Q: What is the target, and where does the binder sit?

A: It is an Aggregatibacter protein, or one domain of it, from the family of mannosyltransferase OCH1 and related enzymes. The site spans a largely hydrophobic helical patch near its N-terminus and a cleft lined with polar and aromatic residues. All structures and binding effects here are computed, not measured, and may be mistaken.

Q: Here is the target sequence: MYILKKILLEFISLFGISKANRKAIRKYMSILLSLEQEKIRRNKRYLNKYINIKINKNLDYFKGDLPVWQLWLQGYDNSPQIVKNCINSVRFFCKNRKIILLTKDNLNQYVSLPGCIIKKYNLGIITHTHFSDLVRVALLCEHGGTWIDSTVLLTGEIPKKILEAPLFMFSSPKGDFYYKTHLISSWFIHSSKKNNLLISLRDSLFSYWEHENNLRDYYLVHLIFRNIIDFSDDLKKEWNSLYHLPNNNPHTLQLKLGDCFNMKEYLEIKELTFIHKLTYKFKPLSIKLDDNLTYWDLLSSDRTFSKIF

And the starting minibinder, with two helices and a tail: GDGEAEAMFQEVQELKQDLRQYKRKVKKYRAEGDKKKAKYYQGLYGIVEILLEEAQIKYIALDDASSEAHQDDE

Structure prediction before any mutation:
């Protein structure tokens, strides 16, 4: 149980439930969020020393048959069923593109990382999760294409406007809590070869790992990207000229994994977005209120209908 | 870390279950004419709504930064 929930429930048991108590709780939560934001801003300032801006003004944006890239280190056959279902959805909706699933066995064919990063990964200093972050950025800088996390479900084709962009990432809308600190979502990235923003991100991440032996902040990639935009007027202009979509709708299905499946609701979710960020780490609650199937039950099953996702 | 995202996701699911439970209890006690218990669970519903709203904001940020590229071994 989250410790904040326990504190608030104890407060209620002592002081009762009232309109004033609800207002006080909202004010207290607002203060906690402000303290979290200050911690994030401190870490963002620390990372400024690793920012490495690269701008090539003579770029030729190739828009041809760029690959789709996914990663599952253990490979497709050894992946959880929900991951298989997500990979299958990408194979279905991106069938006219070259789709490459990176594994531990073929990774070195496509991406080359600095020796210090490989060493720190082999020592466990760089986690599998963060290693994937380094791989996707380096890979897209070299080859371009569309990176799609293997826990992402497609339910429609990738819009042409995304595929025509020199860079696309889902992003926090202006006014969202994390807009000024995180901004981007990293689980789906479309990019031309040698995009200036991604090269700057790659080189800044490489500079960080040349000098650091631990992950200082969980949001390293996101804070560095935000710093690049905040530090460079040229790259800020480049980012602001891009096509943007908010990152809220792709999380709707994930937040409902424990909810009872409803076909009308599912169709409504698919109308709002073609892409759904999921997870393989869902743990069903120990107490089910009825026998109805959940979204998790359907999306993680080995079903003949997997190709309609 | 990755453990934080997983824990926050599970907390979101638990808070949603609490909302469903408290909504059912409000409906039950209103039907029974127990206004005191109905008001109590309506208050709990409102508090859990606040907790859920904040937990979802935190989870989306953690999830946007997460990358699932392997299955953890036993």
């Amino acid at each position: 149980m989250y410790i904040l929930k326990k504190i608030l429930l104890e407060f209620i048991s002592l002081f009762g439930i009232s309109k004033a108590n609800r207002k006080a709780i909202r004010k207290y939560m607002s203060i906690l969020l402000s303290l979290e934001q200050e911690k994030i801003r401190r870490n963002k300032r620390y990372l400024n020393k690793y920012i490495n801006i690269k701008i090539n003004k003579n770029l030729d944006y190739f828009k041809g048959d760029l690959p789709v890239w996914q990663l599952w280190l253990q490979g497709y056959d050894n992946s959880p069923q929900i991951v298989k279902n997500c990979i299958n959805s990408v194979r279905f909706f991106c069938k006219n593109r070259k789709i490459i699933l990176l594994t531990k066995d073929n990774l070195n064919q496509y991406v080359s990382l600095p020796g210090c990063i490989i060493k720190k990964y082999n020592l466990g200093i760089i986690t599998h999760t963060h290693f994937s972050d380094l791989v996707r950025v380096a890979l897209l800088c070299e080859h371009g294409g569309t990176w799609i996390d293997s826990t992402v479900l497609l339910t429609g084709e990738i819009p042409k406007k995304i595929l025509e962009a020199p860079l696309f990432m889902f992003s926090s809308p202006k006014g969202d809590f994390y807009y000024k600190t995180h901004l981007i979502s990293s689980w789906f990235i479309h990019s031309s070869k040698k995009n200036n923003l991604l090269i700057s991100l790659r080189d800044s991440l490489f500079s960080y790992w040349e000098h650091e032996n631990n992950l200082r902040d969980y949001y390293l990639v996101h804070l560095i990207f935000r710093n690049i935009i905040d530090f460079s007027d040229d790259l800020k202009k480049e980012w602001n000229s891009l096509y943007h979509l908010p990152n809220n709708n792709p999380h709707t299905l994930q937040l409902k994994l424990g909810d009872c499946f409803n076909m009308k609701e599912y169709l409504e979710i698919k109308e709002l977005t073609f892409i759904h960020k999921l997870t393989y780490k869902f743990k069903p609650l120990s107490i089910k209120l009825d026998d109805n199937l959940t979204y998790w039950d359907l999306l993680s099953s080995d079903r003949t209908f997997s190709k309609i996702f | 870390g990755d453990g934080e995202a997983e824990a926050m996701f599970q907390e979101v699911q638990e808070l949603k279950q609490d909302l469903r439970q408290y909504k059912r209890k409000v409906k039950k006690y209103r039907a029974e004419g127990d206004k005191k218990k109905a008001k109590y669970y309506q208050g709990l519903y409102g508090i859990v709504e606040i907790l859920l709203e904040e937990a979802q904001i935190k989870y989306i940020a953690l999830d946007d930064a997460s990358s699932e590229a392997h299955q953890d071994d036993e």

Does binder variant Glu6→Pro/Met8→Ser/Lys58→Leu retain, exceed or fall short of the starting design's binding?

A: Glu6 meets target Lys281 and Lys283, Met8 has no lasting contact, and Lys58 pairs with target Glu36. The variant is predicted to fall short, so it is dropped. Pro6 moves to target Tyr218 and Tyr219, while Leu58 meets target Leu33, Phe177 and Tyr178. Lost salt bridges or proline straining the helix could be responsible.

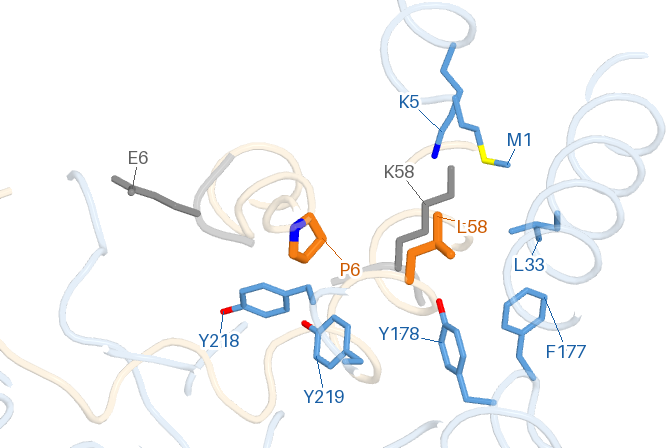
Lys58→Leu and Glu6→Pro, with old side chains gray, new ones orange, and target residues including Leu33, Phe177 and Tyr218 blue. Here and below, any dashes link polar atoms that lie close in one sampled model; the description keeps to bonds found in a majority of the models.

Q: Does Glu6→Trp alone lose or gain affinity?

A: Glu6 lies against target Lys281 and forms a salt bridge with Lys283. Neither gain nor loss is predicted, and ties are not carried forward. Tryptophan spreads across target Lys281, Phe282 and Lys283, perhaps trading charge pairing for comparable packing.

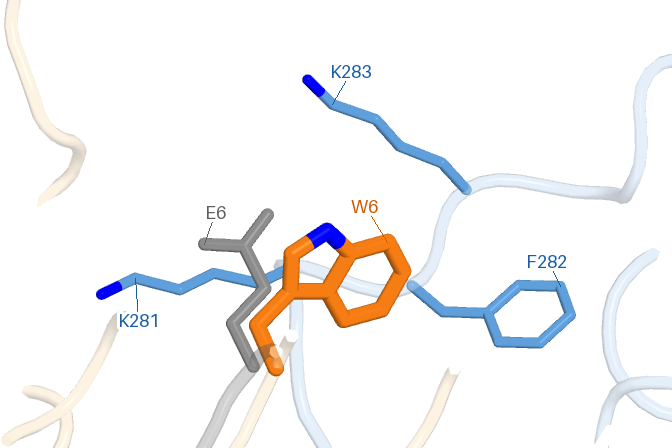
Glu6→Trp beside target Lys281, Phe282 and Lys283.

Q: How does Glu68→Asp look for binding?

A: This tail glutamate hydrogen-bonds to target Thr151 and Thr279 and touches Tyr280. It looks unremarkable, with predicted binding unchanged. The shorter acid loses target Thr279 but pairs with Lys277, which may compensate.

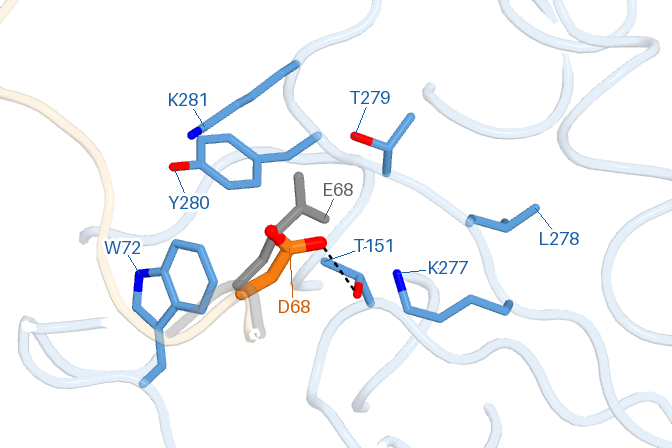
Glu68→Asp among target Thr151, Lys277, Thr279 and Tyr280.

Q: Does Glu54→Phe match, exceed or fall short of the start?

A: Glu54, in the second helix, rests against target Met29. The variant exceeds the start in predicted binding and becomes the best design so far. The ring contacts target Arg26, Met29, Ser30 and Leu33. This largely greasy helical face probably suits an aromatic ring better than a carboxylate, which is costly to strip of water.

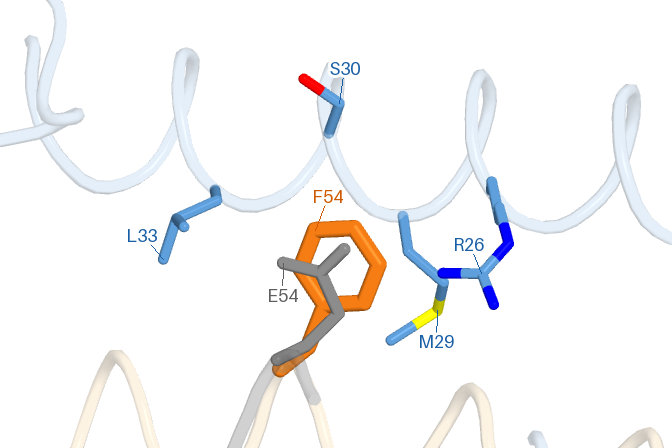
Glu54→Phe against target Arg26, Met29, Ser30 and Leu33.

Q: With Phe54 kept, does Glu68→His lose or gain affinity?

A: Glu68 sits against target Thr151 and hydrogen-bonds to Thr279 and the Tyr280 backbone. Modelled affinity holds level. Histidine keeps those neighbours and bonds to target Thr151, suggesting that a negative charge is dispensable here.

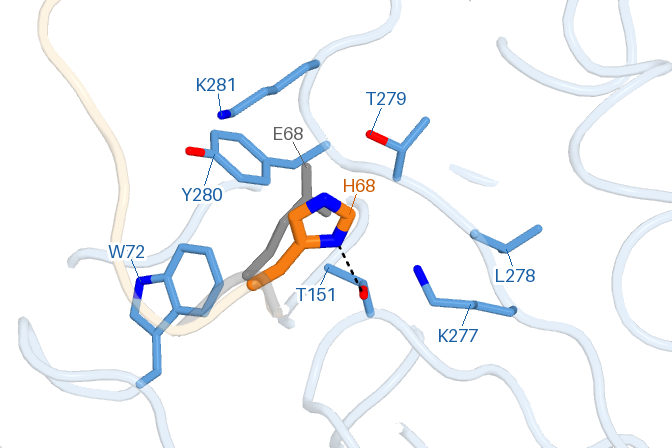
Glu68→His among target Thr151, Thr279 and Tyr280.

Q: How does Gln71→Tyr look?

A: Gln71, in the tail, leans on target Pro80 and Tyr280, and its backbone bonds to target Gln74. Expected binding is about the same. Tyrosine repeats these contacts, so its ring apparently adds little.

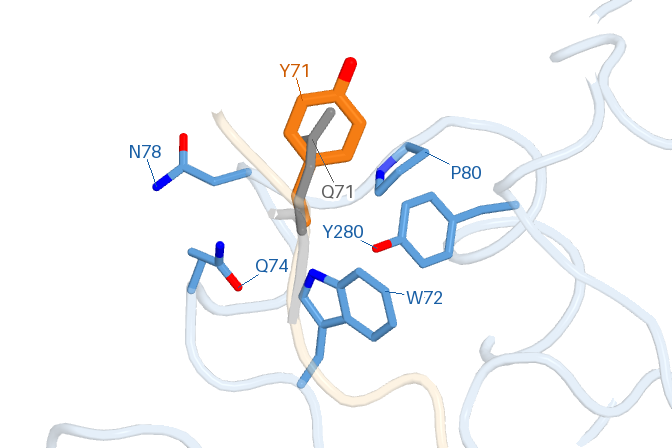
Gln71→Tyr near target Gln74, Pro80 and Tyr280.

Q: Does Phe9→Leu retain, exceed or fall short of the binding of the best design so far?

A: Phe9, in the first helix, touches target Gln254 and Phe282. The variant exceeds it in the predictions, so Leu9 is kept alongside Phe54. Leucine holds only target Phe282. It may fit more comfortably, but the contacts do not explain the gain.

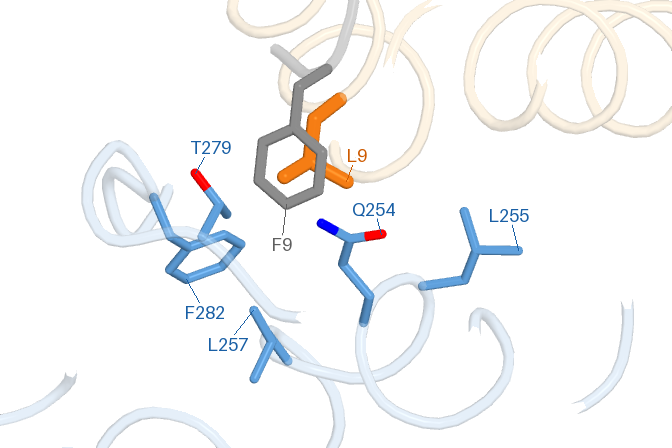
Phe9→Leu beside target Gln254 and Phe282.

Q: Is affinity lost or gained with Tyr40→Val?

A: Tyr40, in the second helix, rests on target Ile17. Computed affinity neither rises nor falls. Valine makes no persistent contact, so the tyrosine's packing probably contributes little.

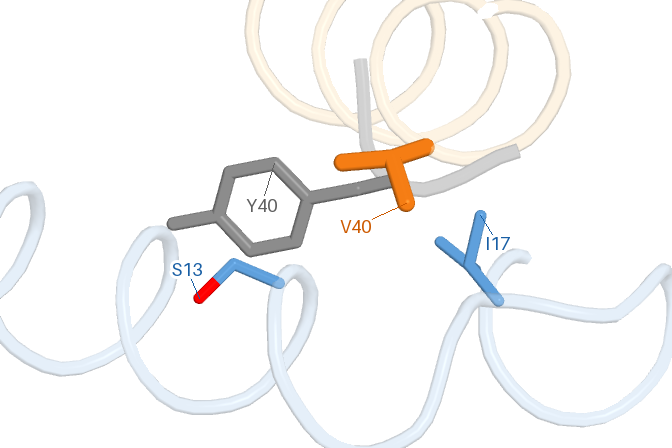
Tyr40→Val near target Ser13 and Ile17.

Q: How does a round with Ile57→Met/Asp63→Ser/His70→Phe look?

A: In the second helix, Ile57 grazes target Tyr178, while Asp63 bonds to target His251 and Gln254 and pairs with Lys277. His70, in the tail, lies against target Leu73 and His128. It looks promising: predicted binding improves, and all three are carried forward.

Met57 reaches target Leu33, Ser63 keeps only the bond to target Gln254, and Phe70 preserves histidine's contacts. Better hydrophobic packing or less buried charge could help, but no single substitution can take the credit.

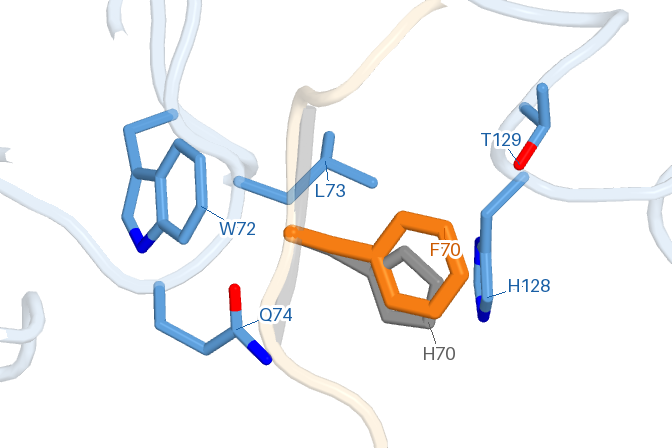
His70→Phe beside target Leu73 and His128.

Q: Does Glu11→Phe/Arg20→Gly/Ser67→Ala match, beat or trail that design?

A: In the first helix, Glu11 bonds to the backbone of target Ile3 and Leu4, and Arg20 has no stable partner. Ser67, in the tail, touches target Thr129 and bonds to Asp133 and Arg136. The variant is predicted to match it. Phe11 contacts target Met1, Tyr2 and Lys5, Gly20 stays unengaged, and Ala67 keeps only target Thr129. New packing may offset the lost hydrogen bonds.

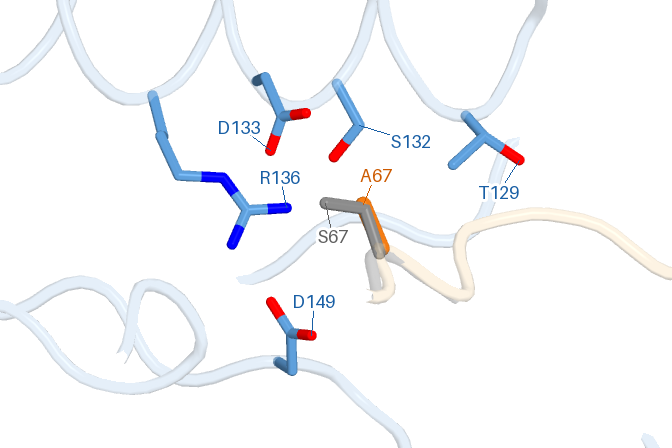
Ser67→Ala near target Thr129, Asp133 and Arg136.

Q: Does Ala5→Met lose or gain affinity?

A: Ala5, early in the first helix, has no regular contact with the target. No change is expected. Methionine only brushes target Tyr218 and Thr279, probably too lightly to matter.

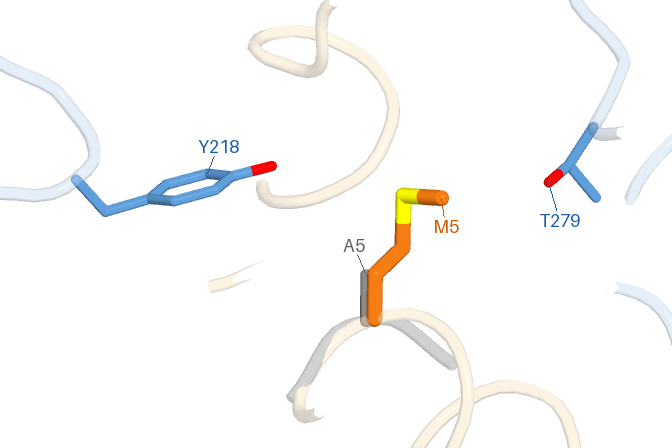
Ala5→Met near target Tyr218 and Thr279.

Q: What is the outlook for Gly43→Gln?

A: Gly43, in the second helix, just reaches target Ile17. The outlook is unremarkable, with modelled binding unchanged. Glutamine bonds to that residue's backbone, which may be worth little more than the bond to water it replaces.

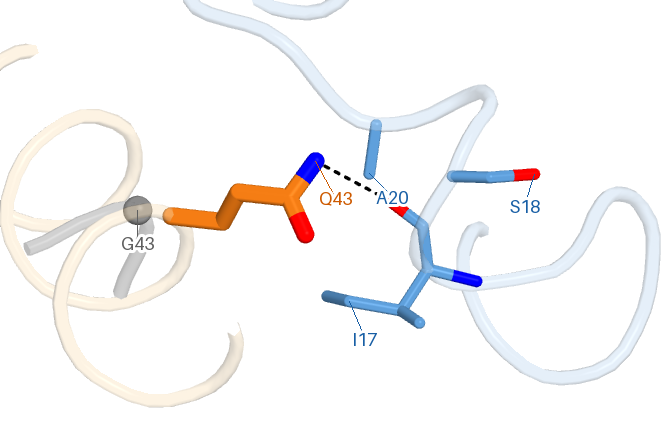
Gly43→Gln beside target Ile17, Ser18 and Ala20.

Q: Does Leu44→Val/Ala61→Phe/Ser63→Asp retain, exceed or fall short of the binding of the best design so far?

A: These second-helix residues contact target Ile17, Tyr178 and Gln254, respectively. Predicted binding falls short, and the variant is set aside. Val44 shifts to target Leu9, Phe61 meets target Tyr178, His182 and Tyr219, and Asp63 regains its salt bridge to target Lys277. Despite the added contacts, the ring may crowd its site or the acid may be costly to bury. This round cannot separate the effects.

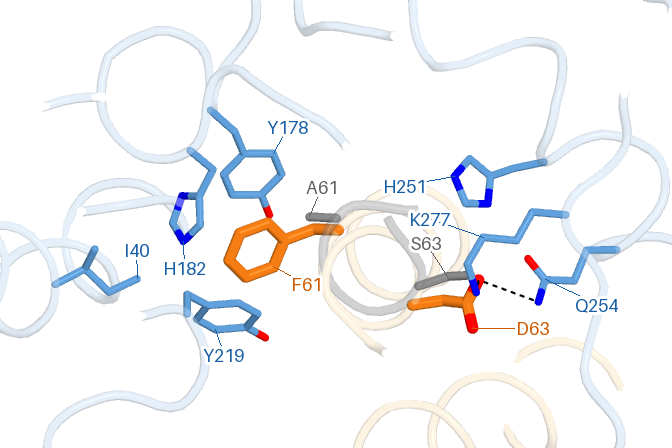
Ser63→Asp and Ala61→Phe among target Tyr178, His182, Tyr219, Gln254 and Lys277.

Q: Does Asp72→Gln cost or add affinity?

A: Asp72, near the tail's end, pairs with target Lys281, and its backbone bonds to target Tyr280. Neither is predicted. Glutamine keeps only the backbone bond, so this salt bridge seems expendable.

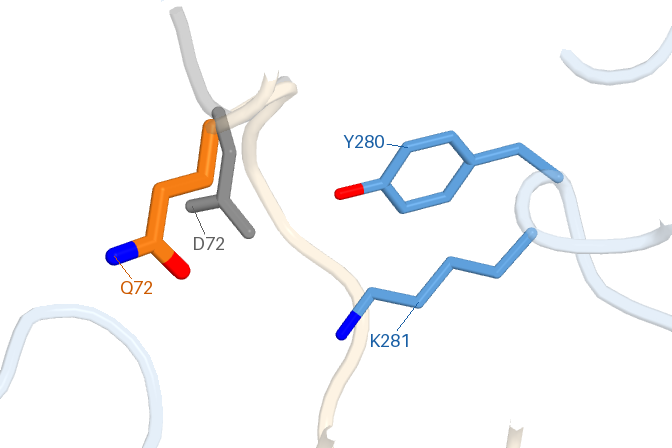
Asp72→Gln beside target Tyr280 and Lys281.

Q: How does Glu14→Gln/Asp18→Glu/Gln71→Glu look?

A: In the first helix, Glu14 pairs with target Lys5, which Asp18 only skims. Gln71 rests on target Pro80 and Tyr280. Computed binding stays about level. Glu18 takes over the salt bridge, Gln14 grazes target Leu285, and Glu71 keeps glutamine's contacts. One acid plausibly stands in for another.

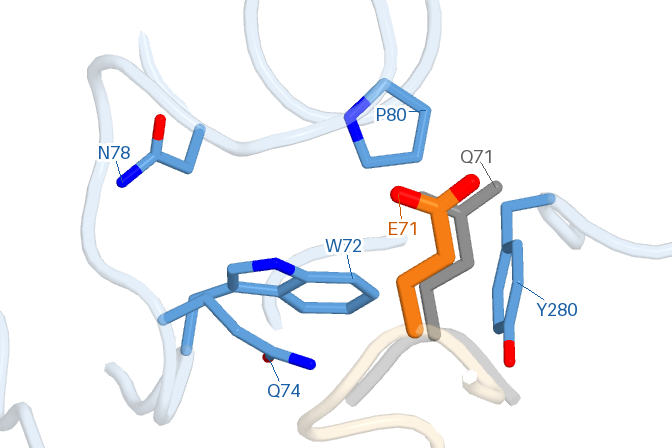
Gln71→Glu near target Gln74, Pro80 and Tyr280.

Q: Does Leu44→Val alone retain the current binding, exceed it or fall short?

A: Leu44 sits against target Ile17. The variant is expected to retain it. Valine makes the same contact, so the smaller side chain seems sufficient. The earlier loss therefore more likely involves binder Phe61, Asp63 or the combination.

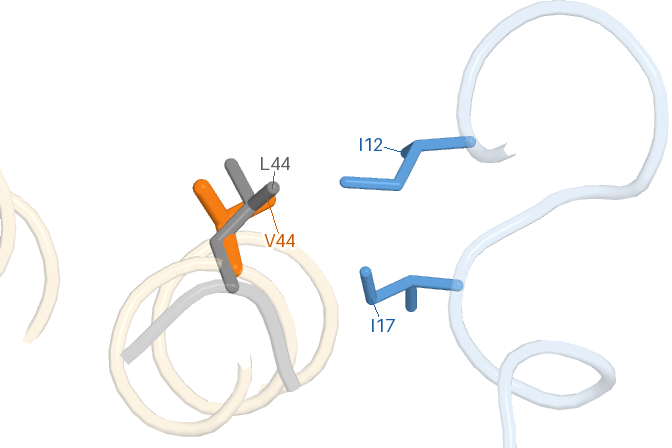
Leu44→Val near target Ile12 and Ile17.

Q: Does Lys16→Glu/Ile60→Val/Glu68→Leu lose or gain affinity?

A: Lys16, in the first helix, pairs with target Asp259 and bonds to the Leu255 backbone. Ile60, in the second, touches target His251 and Leu255, and Glu68 bonds to target Thr151, Thr279 and Tyr280. The variant loses predicted affinity and is dropped.

Glu16 scarcely reaches target Leu255, Val60 keeps isoleucine's partners, and Leu68 packs without hydrogen bonds. Repulsion from target Asp259 and the missing polar bonds are plausible causes, though neither is isolated.

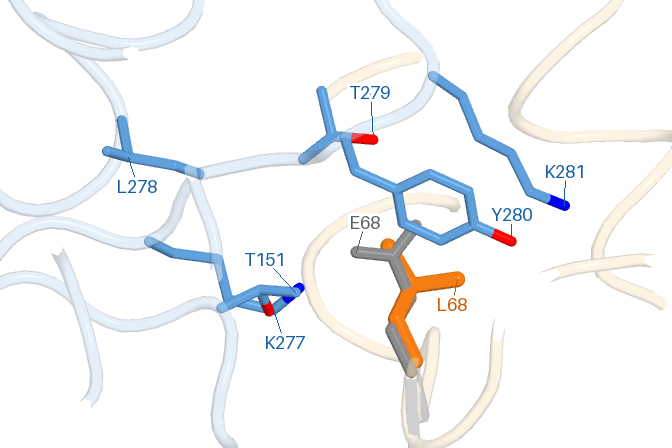
Glu68→Leu among target Thr151, Thr279 and Tyr280.

Q: Which design is best overall?

A: The one carrying Phe9→Leu/Glu54→Phe/Ile57→Met/Asp63→Ser/His70→Phe. Its predicted binding is far better than the start's, and its interface is modelled with confidence. Its sequence is: GDGEAEAMLQEVQELKQDLRQYKRKVKKYRAEGDKKKAKYYQGLYGIVEILLEFAQMKYIALSDASSEAFQDDE

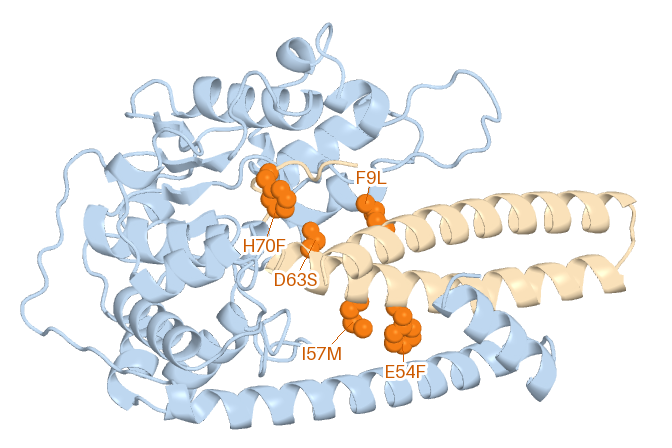
The whole final complex, with the target pale blue, the binder pale orange, and side chains that differ from the start as orange spheres.

Q: What does this target want from a binder?

A: The predictions most clearly favor phenylalanine at binder position 54, against target Met29 and Leu33, and leucine over phenylalanine at position 9, against target Phe282. They favor binder Met57, Ser63 and Phe70 as a set.

In the model, binder Ile47, Ile50 and Leu51 cover the hydrophobic patch around target Ile25, while binder Asp64 bonds to target Ser185, Trp187, Asn247 and His251, though no round tests these positions. Binder positions 5, 40, 43, 44, 71 and 72 tolerate the single substitutions tried, without predicted benefit.

More tentatively, since the evidence comes from combined substitutions, the predictions favor keeping binder Lys16 and Lys58 opposite target Asp259 and Glu36, and a hydrogen-bonding side chain at binder position 68. They lean against proline in the first helix, bulk at position 61 and an acid at position 63.